Q: The target is a DUF7344 domain-containing protein from Halalkalicoccus: MSTAGPWTLSLDAIFELLCRRRRRYALYALYRNGEAGMTLGELAERIREREAPDHEGTTEAIETALEERHLPKLIEAHVIDYDDRTDTVRYCGQPSLEKWIEHAEFEEGTRPEE

The starting minibinder is: SPPERAVRSLVRRARALIRELEDGGVENDEEVDSAEFSIRFFEHEIREEVRNPNDGRARRLIRELRALIRRLRRLLRRARRRIRRRRRRRRRR

Modelled complex:
């Protein structure tokens, strides 16, 4: 039957979700966008823009990585929802993860490029 | 106890990362970023979640974790130097 307490992520689960930079960038974009969500292509483009100084990725390659590797982990953890009819990804809310998202984004936004 | 279990989990992760660094498993900027994030995650958890425990076993694990973090930062500096040297050699052509 249904499980109780899917909203409480273990420390290991939080670590696994956040240890990859691309997953962090995806979460930053989706968290800021709220319930409206965005298409997979829009998400990939936001990630590409954030990666651009260091990496040469195409939006298509990022979409593939999101679909194959990153979104499944986020969906399994109940952090995002994906509607394949509209190709829309949305942040679902996860209180225990949210302070980590904010903390990580602040640290990466203030990191000197030099 | 919950503090002991939390710190034990972090110690396991730190030891695994040390083995990865020692085996040369961090070879590009993306892997360096992941390792740096892991170290910052361990530091944050010591500061925010497990400070001042009365449990002697938890205190010993926290001391061990701090020592592992120092070793991780040394290993990561070595990995960064290795990556920079490879880039300089490729650009000289």
């Amino acid at each position: 039957m249904s499980t109780a307490g899917p909203w409480t992520l273990s420390l290991d689960a939080i670590f696994e979700l956040l240890c990859r930079r691309r997953r962090r960038y995806a979460l930053y974009a989706l968290y800021r966008n709220g319930e409206a969500g965005m298409t997979l292509g829009e998400l990939a483009e936001r990630i590409r823009e954030r990666e651009a100084p260091d990496h040469e990725g195409t939006t298509e390659a990022i979409e593939t990585a999101l679909e194959e590797r990153h979104l499944p982990k986020l969906i399994e953890a109940h952090v995002i929802d994906y509607d394949d009819r509209t190709d829309t990804v949305r942040y679902c809310g996860q209180p225990s993860l949210e302070k980590w998202i904010e903390h990580a984004e602040f640290e990466e936004g203030t990191r000197p490029e030099e | 106890s919950p503090p002991e279990r939390a710190v034990r989990s972090l110690v396991r992760r730190a030891r695994a990362l040390i083995r990865e660094l020692e085996d040369g498993g961090v070879e590009n900027d993306e892997e360096v970023d992941s390792a740096e994030f892991s170290i910052r995650f361990f530091e944050h958890e010591i500061r925010e979640e497990v400070r001042n425990p009365n449990d002697g076993r938890a205190r010993r694990l926290i001391r061990e974790l701090r020592a592992l973090i120092r070793r991780l930062r040394r290993l990561l500096r070595r990995a960064r130097r290795r990556i920079r040297r490879r880039r300089r050699r490729r650009r000289r052509r």

A: All structures and outcomes here come from computational prediction, not from measurement.

Q: The binder's Ser38, in helix 2, rests against the target's Phe15. Would changing serine 38 to tyrosine strengthen the grip?

A: No, the predicted grip is far weaker. No reliable binding pose emerges, perhaps because there is no room for a ring beside Phe15.

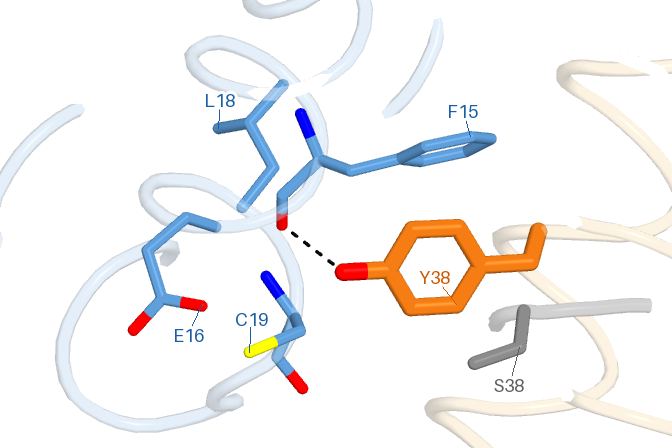
Serine 38 to tyrosine, with the old side chain gray, the new one orange, and target Phe15, Glu16, Leu18 and Cys19 blue. Throughout, dashed lines are the polar contacts of just the one model drawn; only those that persist from model to model count as bonds in the text.

Q: In the same helix, Asp33 touches target Arg21, forms a salt bridge with Arg24 and lies near Glu108. Is the aspartate 33 to serine candidate predicted to bind more strongly?

A: No, it is predicted to bind far more weakly, and its placement is uncertain. The target's arginines probably need a negative partner here.

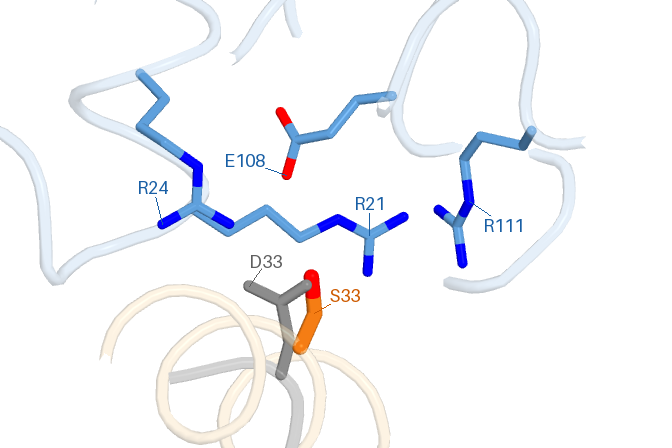
Aspartate 33 to serine, with target Arg21, Arg24, Glu108 and Arg111.

Q: Glu36, also in helix 2, has no stable target contact. Does changing glutamate 36 to arginine strengthen the hold?

A: Yes, modelled binding strengthens, and this candidate becomes the parent for further substitutions. Arg36 only grazes target Pro112, Glu113 and Glu114, but a positive charge may suit that acidic tail. Binder Glu30 also gains a salt bridge to target Arg20, and binder Arg80 reaches Glu114.

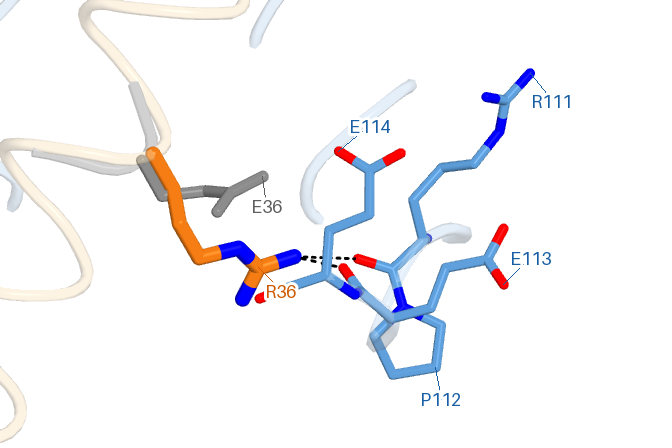
Glutamate 36 to arginine, with target Arg111, Pro112, Glu113 and Glu114.

Q: Next door, Phe37 lies against target Leu18, Cys19 and Arg24. Does changing phenylalanine 37 to lysine reduce affinity?

A: Yes, predicted affinity falls sharply, leaving no convincing pose. Lysine likely sacrifices hydrophobic packing while bringing positive charge toward Arg24.

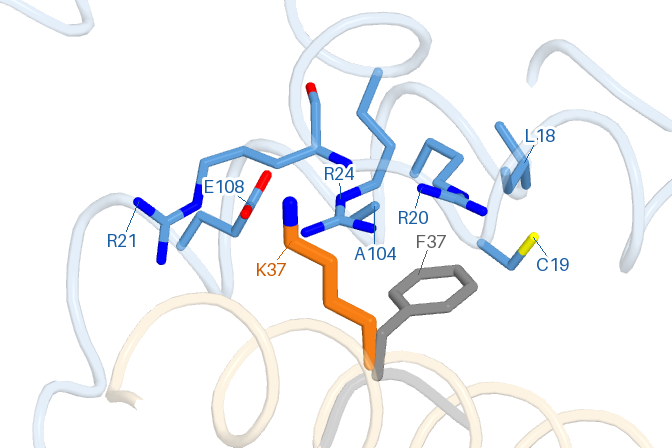
Phenylalanine 37 to lysine, overlaid on the parent's pose, with target residues including Leu18, Cys19 and Arg24.

Q: Phe42, in helix 2, just brushes target Phe15. Would the phenylalanine 42 to leucine candidate outcompete the parent?

A: No, it is expected to lose badly. Leu42 makes no lasting contact, and binder Ser9, Glu30 and Phe37 lose their respective links to target Asp12, Arg20 and Cys19. The ring may support the binding face indirectly.

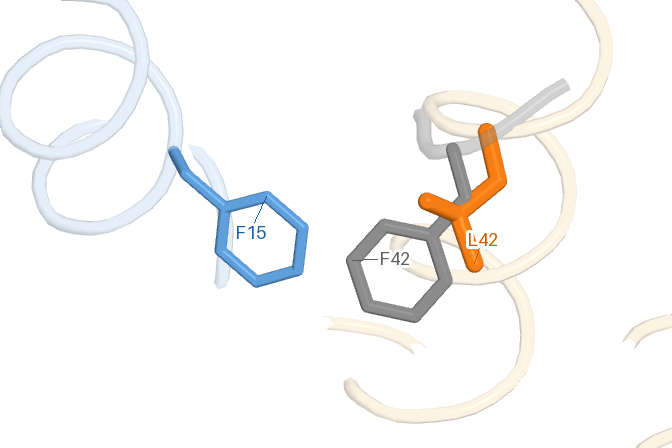
Phenylalanine 42 to leucine, with target Phe15.

Q: Claim: changing phenylalanine 42 to tyrosine, keeping a ring near target Phe15, makes a better binder. Agree or disagree?

A: Disagree; predicted binding is worse, though the drop is smaller than with leucine. Tyr42 has no consistent contact, and binder Glu30 again loses its salt bridge. The position seems to prefer a plain aromatic ring, for reasons the contacts leave unclear.

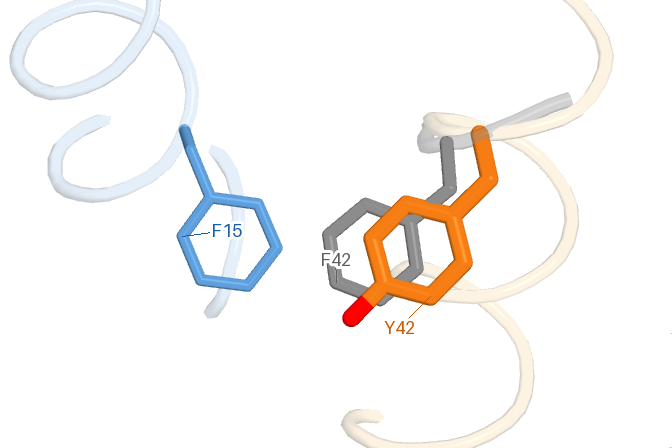
Phenylalanine 42 to tyrosine, with target Phe15.

Q: In helix 1, Ser9 hydrogen-bonds to target Asp12. Would changing serine 9 to glutamate tighten the grip?

A: No, it weakens the modelled grip. Glu9 sits near Asp12, and the two acids probably repel. Binder Glu30 loses its salt bridge, and Arg80 its packing against target Glu114.

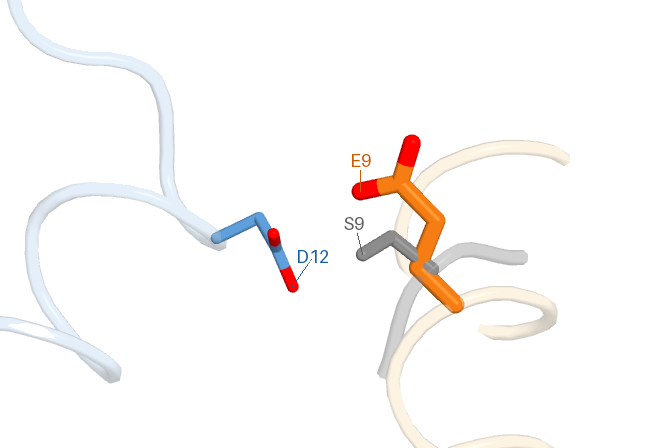
Serine 9 to glutamate, with target Asp12.

Q: The parent's Asp33 forms salt bridges with target Arg21 and Arg24. Is the aspartate 33 to asparagine candidate predicted to bind more strongly?

A: No, predicted binding is much weaker, with no dependable pose. Asparagine has nearly the same shape, which suggests that the charge is what matters.

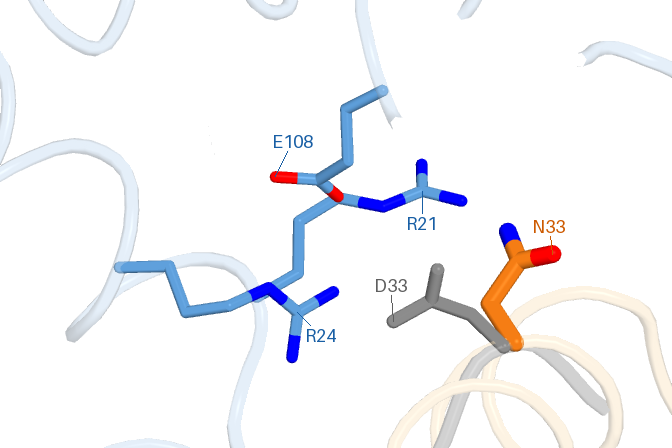
Aspartate 33 to asparagine, overlaid on the parent's pose, with target Arg21, Arg24 and Glu108.

Q: Does changing serine 9 to methionine, giving up the hydroxyl that bonds to target Asp12, strengthen the hold?

A: Yes, computed binding strengthens, making this the new parent. Met9 nestles against target Leu11 and Asp12, although binder Arg80 lets go of target Glu114. Methionine plausibly adds hydrophobic contact without glutamate's repulsion.

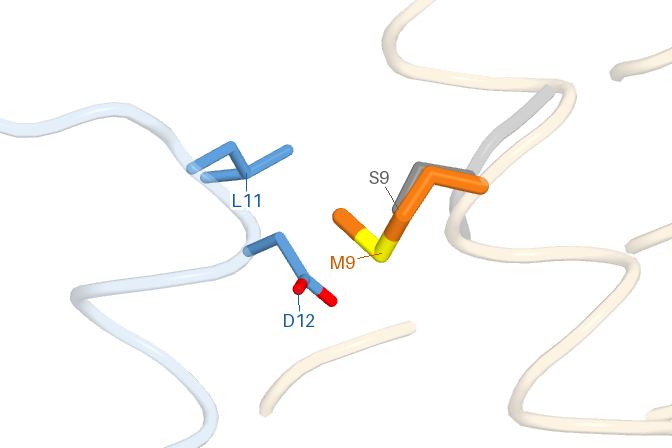
Serine 9 to methionine, with target Leu11 and Asp12.

Q: Phe41, in helix 2, sits among target Leu11, Ile14, Phe15 and Trp100. Does changing phenylalanine 41 to valine reduce affinity?

A: Yes, expected affinity drops steeply, and the binder cannot be placed with confidence. Valine is probably too short to fill this hydrophobic pocket.

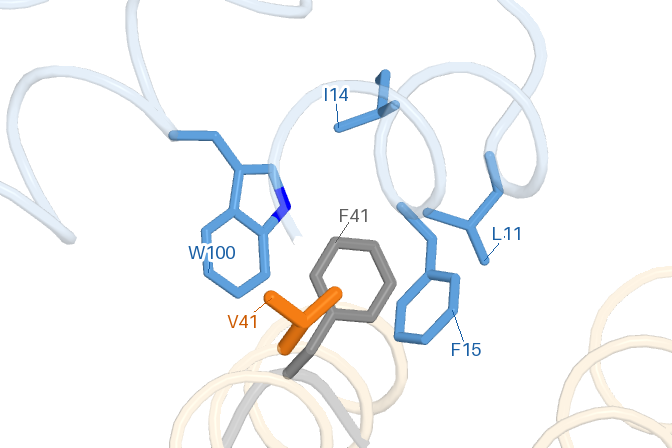
Phenylalanine 41 to valine, overlaid on the parent's pose, with target Leu11, Ile14, Phe15 and Trp100.

Q: Ala6, in helix 1, scarcely reaches target Leu11. Would the alanine 6 to leucine candidate outcompete the parent?

A: No, it is predicted to lose by a wide margin. Leu6 does press against Leu11, so the contacts don't explain the loss; crowding is one possibility.

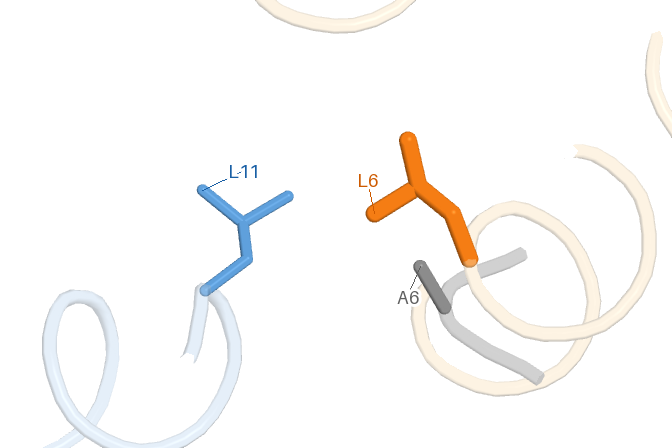
Alanine 6 to leucine, with target Leu11.

Q: Arg80, in helix 3, now lacks a stable target contact. Claim: changing arginine 80 to lysine improves binding. Agree or disagree?

A: Disagree; the prediction is about equal, so the parent stays. Lys80 keeps the positive charge and likewise finds no regular partner.

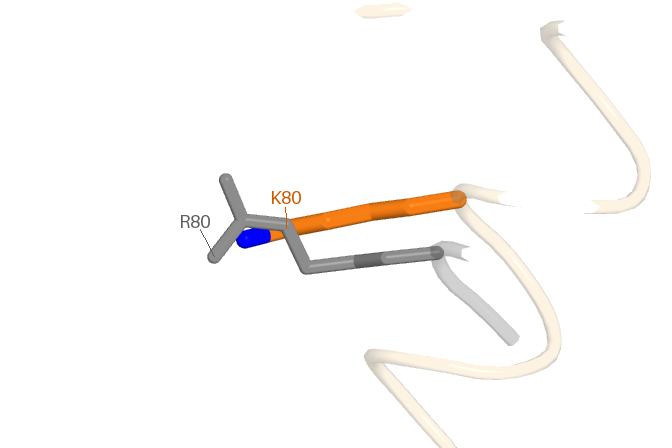
Arginine 80 to lysine, with no target residue near enough to draw.

Q: Ser34, in helix 2, hydrogen-bonds to the backbone of target Cys19. Would changing serine 34 to aspartate strengthen the grip?

A: Yes, predicted binding strengthens, and this becomes the parent. Asp34 lies against target Arg20 and Arg21, hydrogen-bonds to the Arg21 backbone and forms a salt bridge with Arg24. Binder Asp33 trades its Arg24 bridge for one with Arg21. Another acid among these arginines seems to outweigh the contacts lost between binder His44 and target His103, and binder Glu45 and target Trp100.

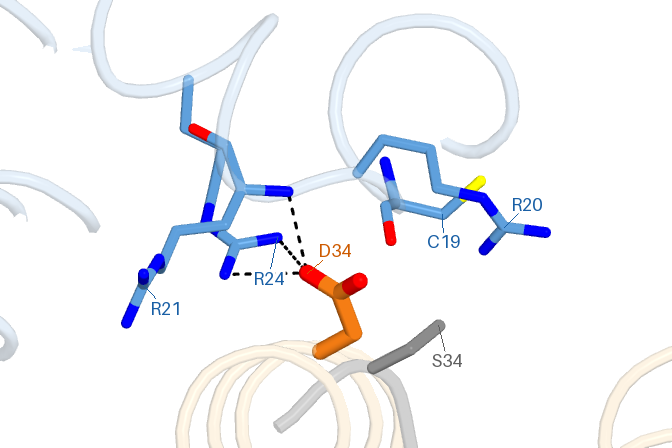
Serine 34 to aspartate, with target Cys19, Arg20, Arg21 and Arg24.

Q: Arg91, in helix 3, makes no lasting target contact. Is the arginine 91 to tyrosine candidate predicted to bind more strongly?

A: No, it is predicted to be comparable and is not kept. Tyr91 doesn't engage the target either, which likely explains why.

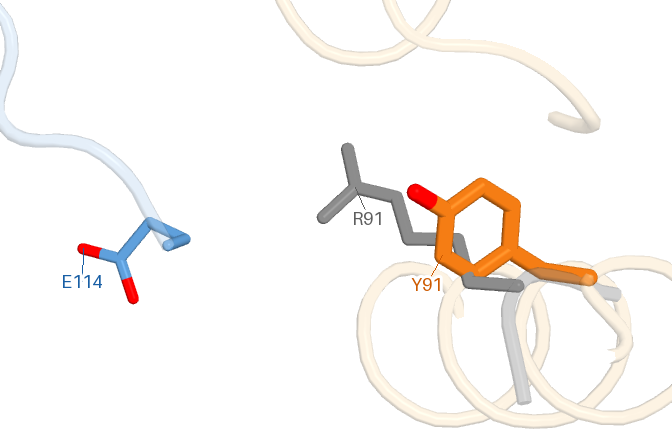
Arginine 91 to tyrosine, with target Glu114.

Q: Binder Phe37 now touches target Leu18, Cys19, Arg24, Trp100 and Ala104. Does changing phenylalanine 37 to valine strengthen the hold?

A: No, modelled binding gets weaker. Val37 touches only target Arg24 and Glu108, and binder Asp33 and Asp34 stop packing against target Arg21. Binder Arg36 gains bonds to target Glu107, apparently too little to replace the ring's broad contact.

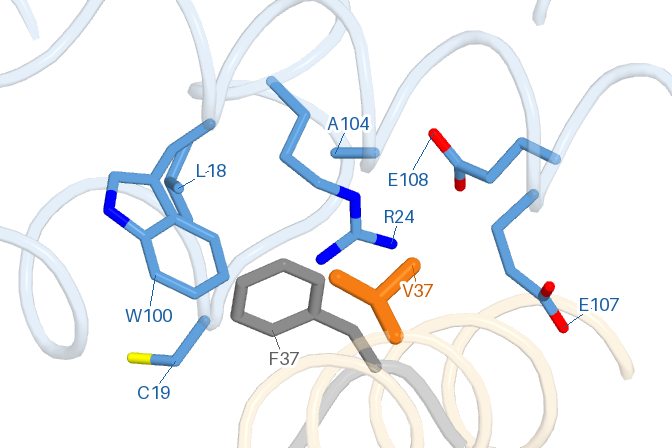
Phenylalanine 37 to valine, with target residues including Leu18, Cys19, Arg24, Trp100 and Glu108.

Q: Does changing alanine 6 to glycine, removing the methyl group near target Leu11, reduce affinity?

A: No, computed affinity holds steady, and the parent is retained. Gly6 still skims Leu11, while target Arg111 pairs with binder Asp33 but also nears the like-charged Arg36. Given the leucine result, staying small may be what counts here.

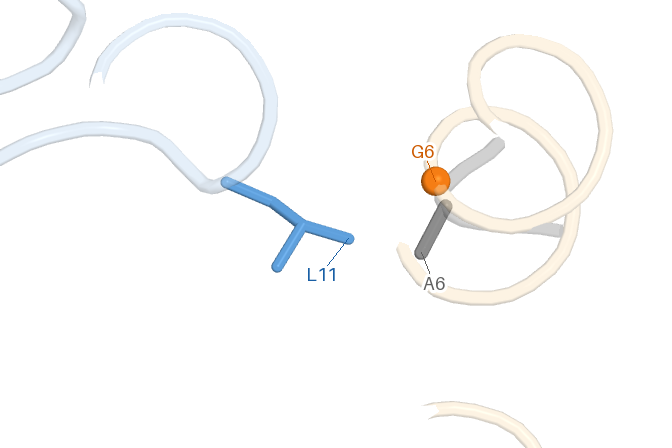
Alanine 6 to glycine, with target Leu11.

Q: Binder Asp33 pairs with target Arg21 and has a backbone hydrogen bond with Arg24, but lies near the acidic Asp54 and Glu108. Would the aspartate 33 to arginine candidate outcompete the parent?

A: No, it is expected to lose heavily, with no trustworthy pose. As with serine and asparagine, the negative charge is gone, and the target's arginines probably matter more here than its acids.

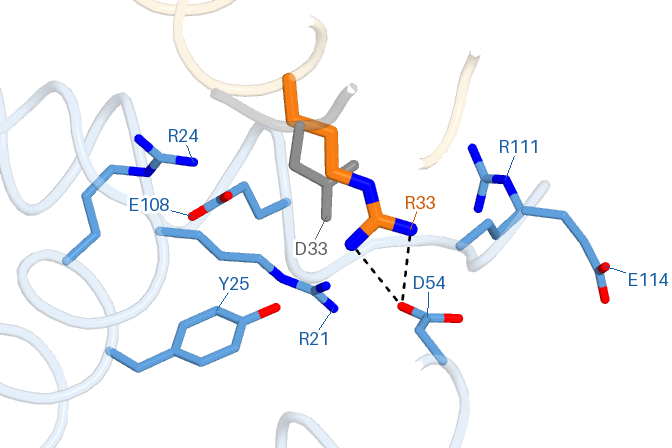
Aspartate 33 to arginine, with target residues including Arg21, Arg24, Asp54 and Glu108.

Q: Which design comes out best overall?

A: The one combining glutamate 36 to arginine, serine 9 to methionine and serine 34 to aspartate, predicted to bind far better than the starting design: SPPERAVRMLVRRARALIRELEDGGVENDEEVDDARFSIRFFEHEIREEVRNPNDGRARRLIRELRALIRRLRRLLRRARRRIRRRRRRRRRR

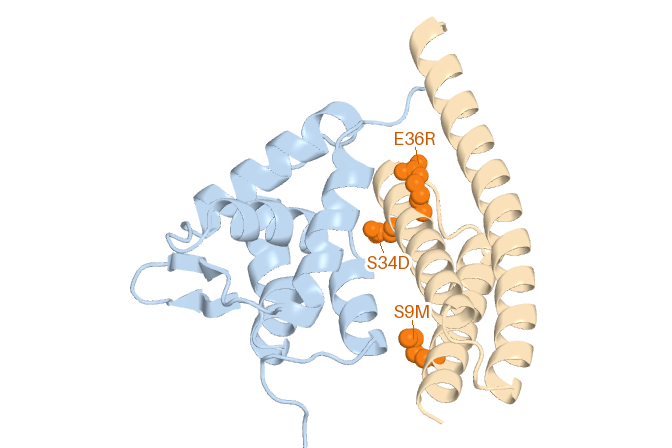
The final complex, with the target pale blue, the binder pale orange and the substituted side chains as orange spheres.

Q: What does this target want from a binder?

A: The predictions favor hydrophobic packing beside a cluster of paired charges. Binder Phe37 and Phe41 supply large rings for the surface formed by target Leu11, Ile14, Phe15, Leu18 and Trp100, and binder Met9 extends that cover. Aspartates at binder positions 33 and 34 suit target Arg20, Arg21 and Arg24, while arginine is preferred to glutamate at 36, near the acidic tail. Binder Arg13 and Arg40 also pair with target acids, though neither is tested by substitution.

The predictions also favor keeping positions 6 and 38 small and retaining Phe42, despite its modest contact. They argue against removing the negative charge at 33, placing an acid at 9, or giving up the rings at 37 and 41. The substitutions at 80 and 91 in helix 3 make little predicted difference.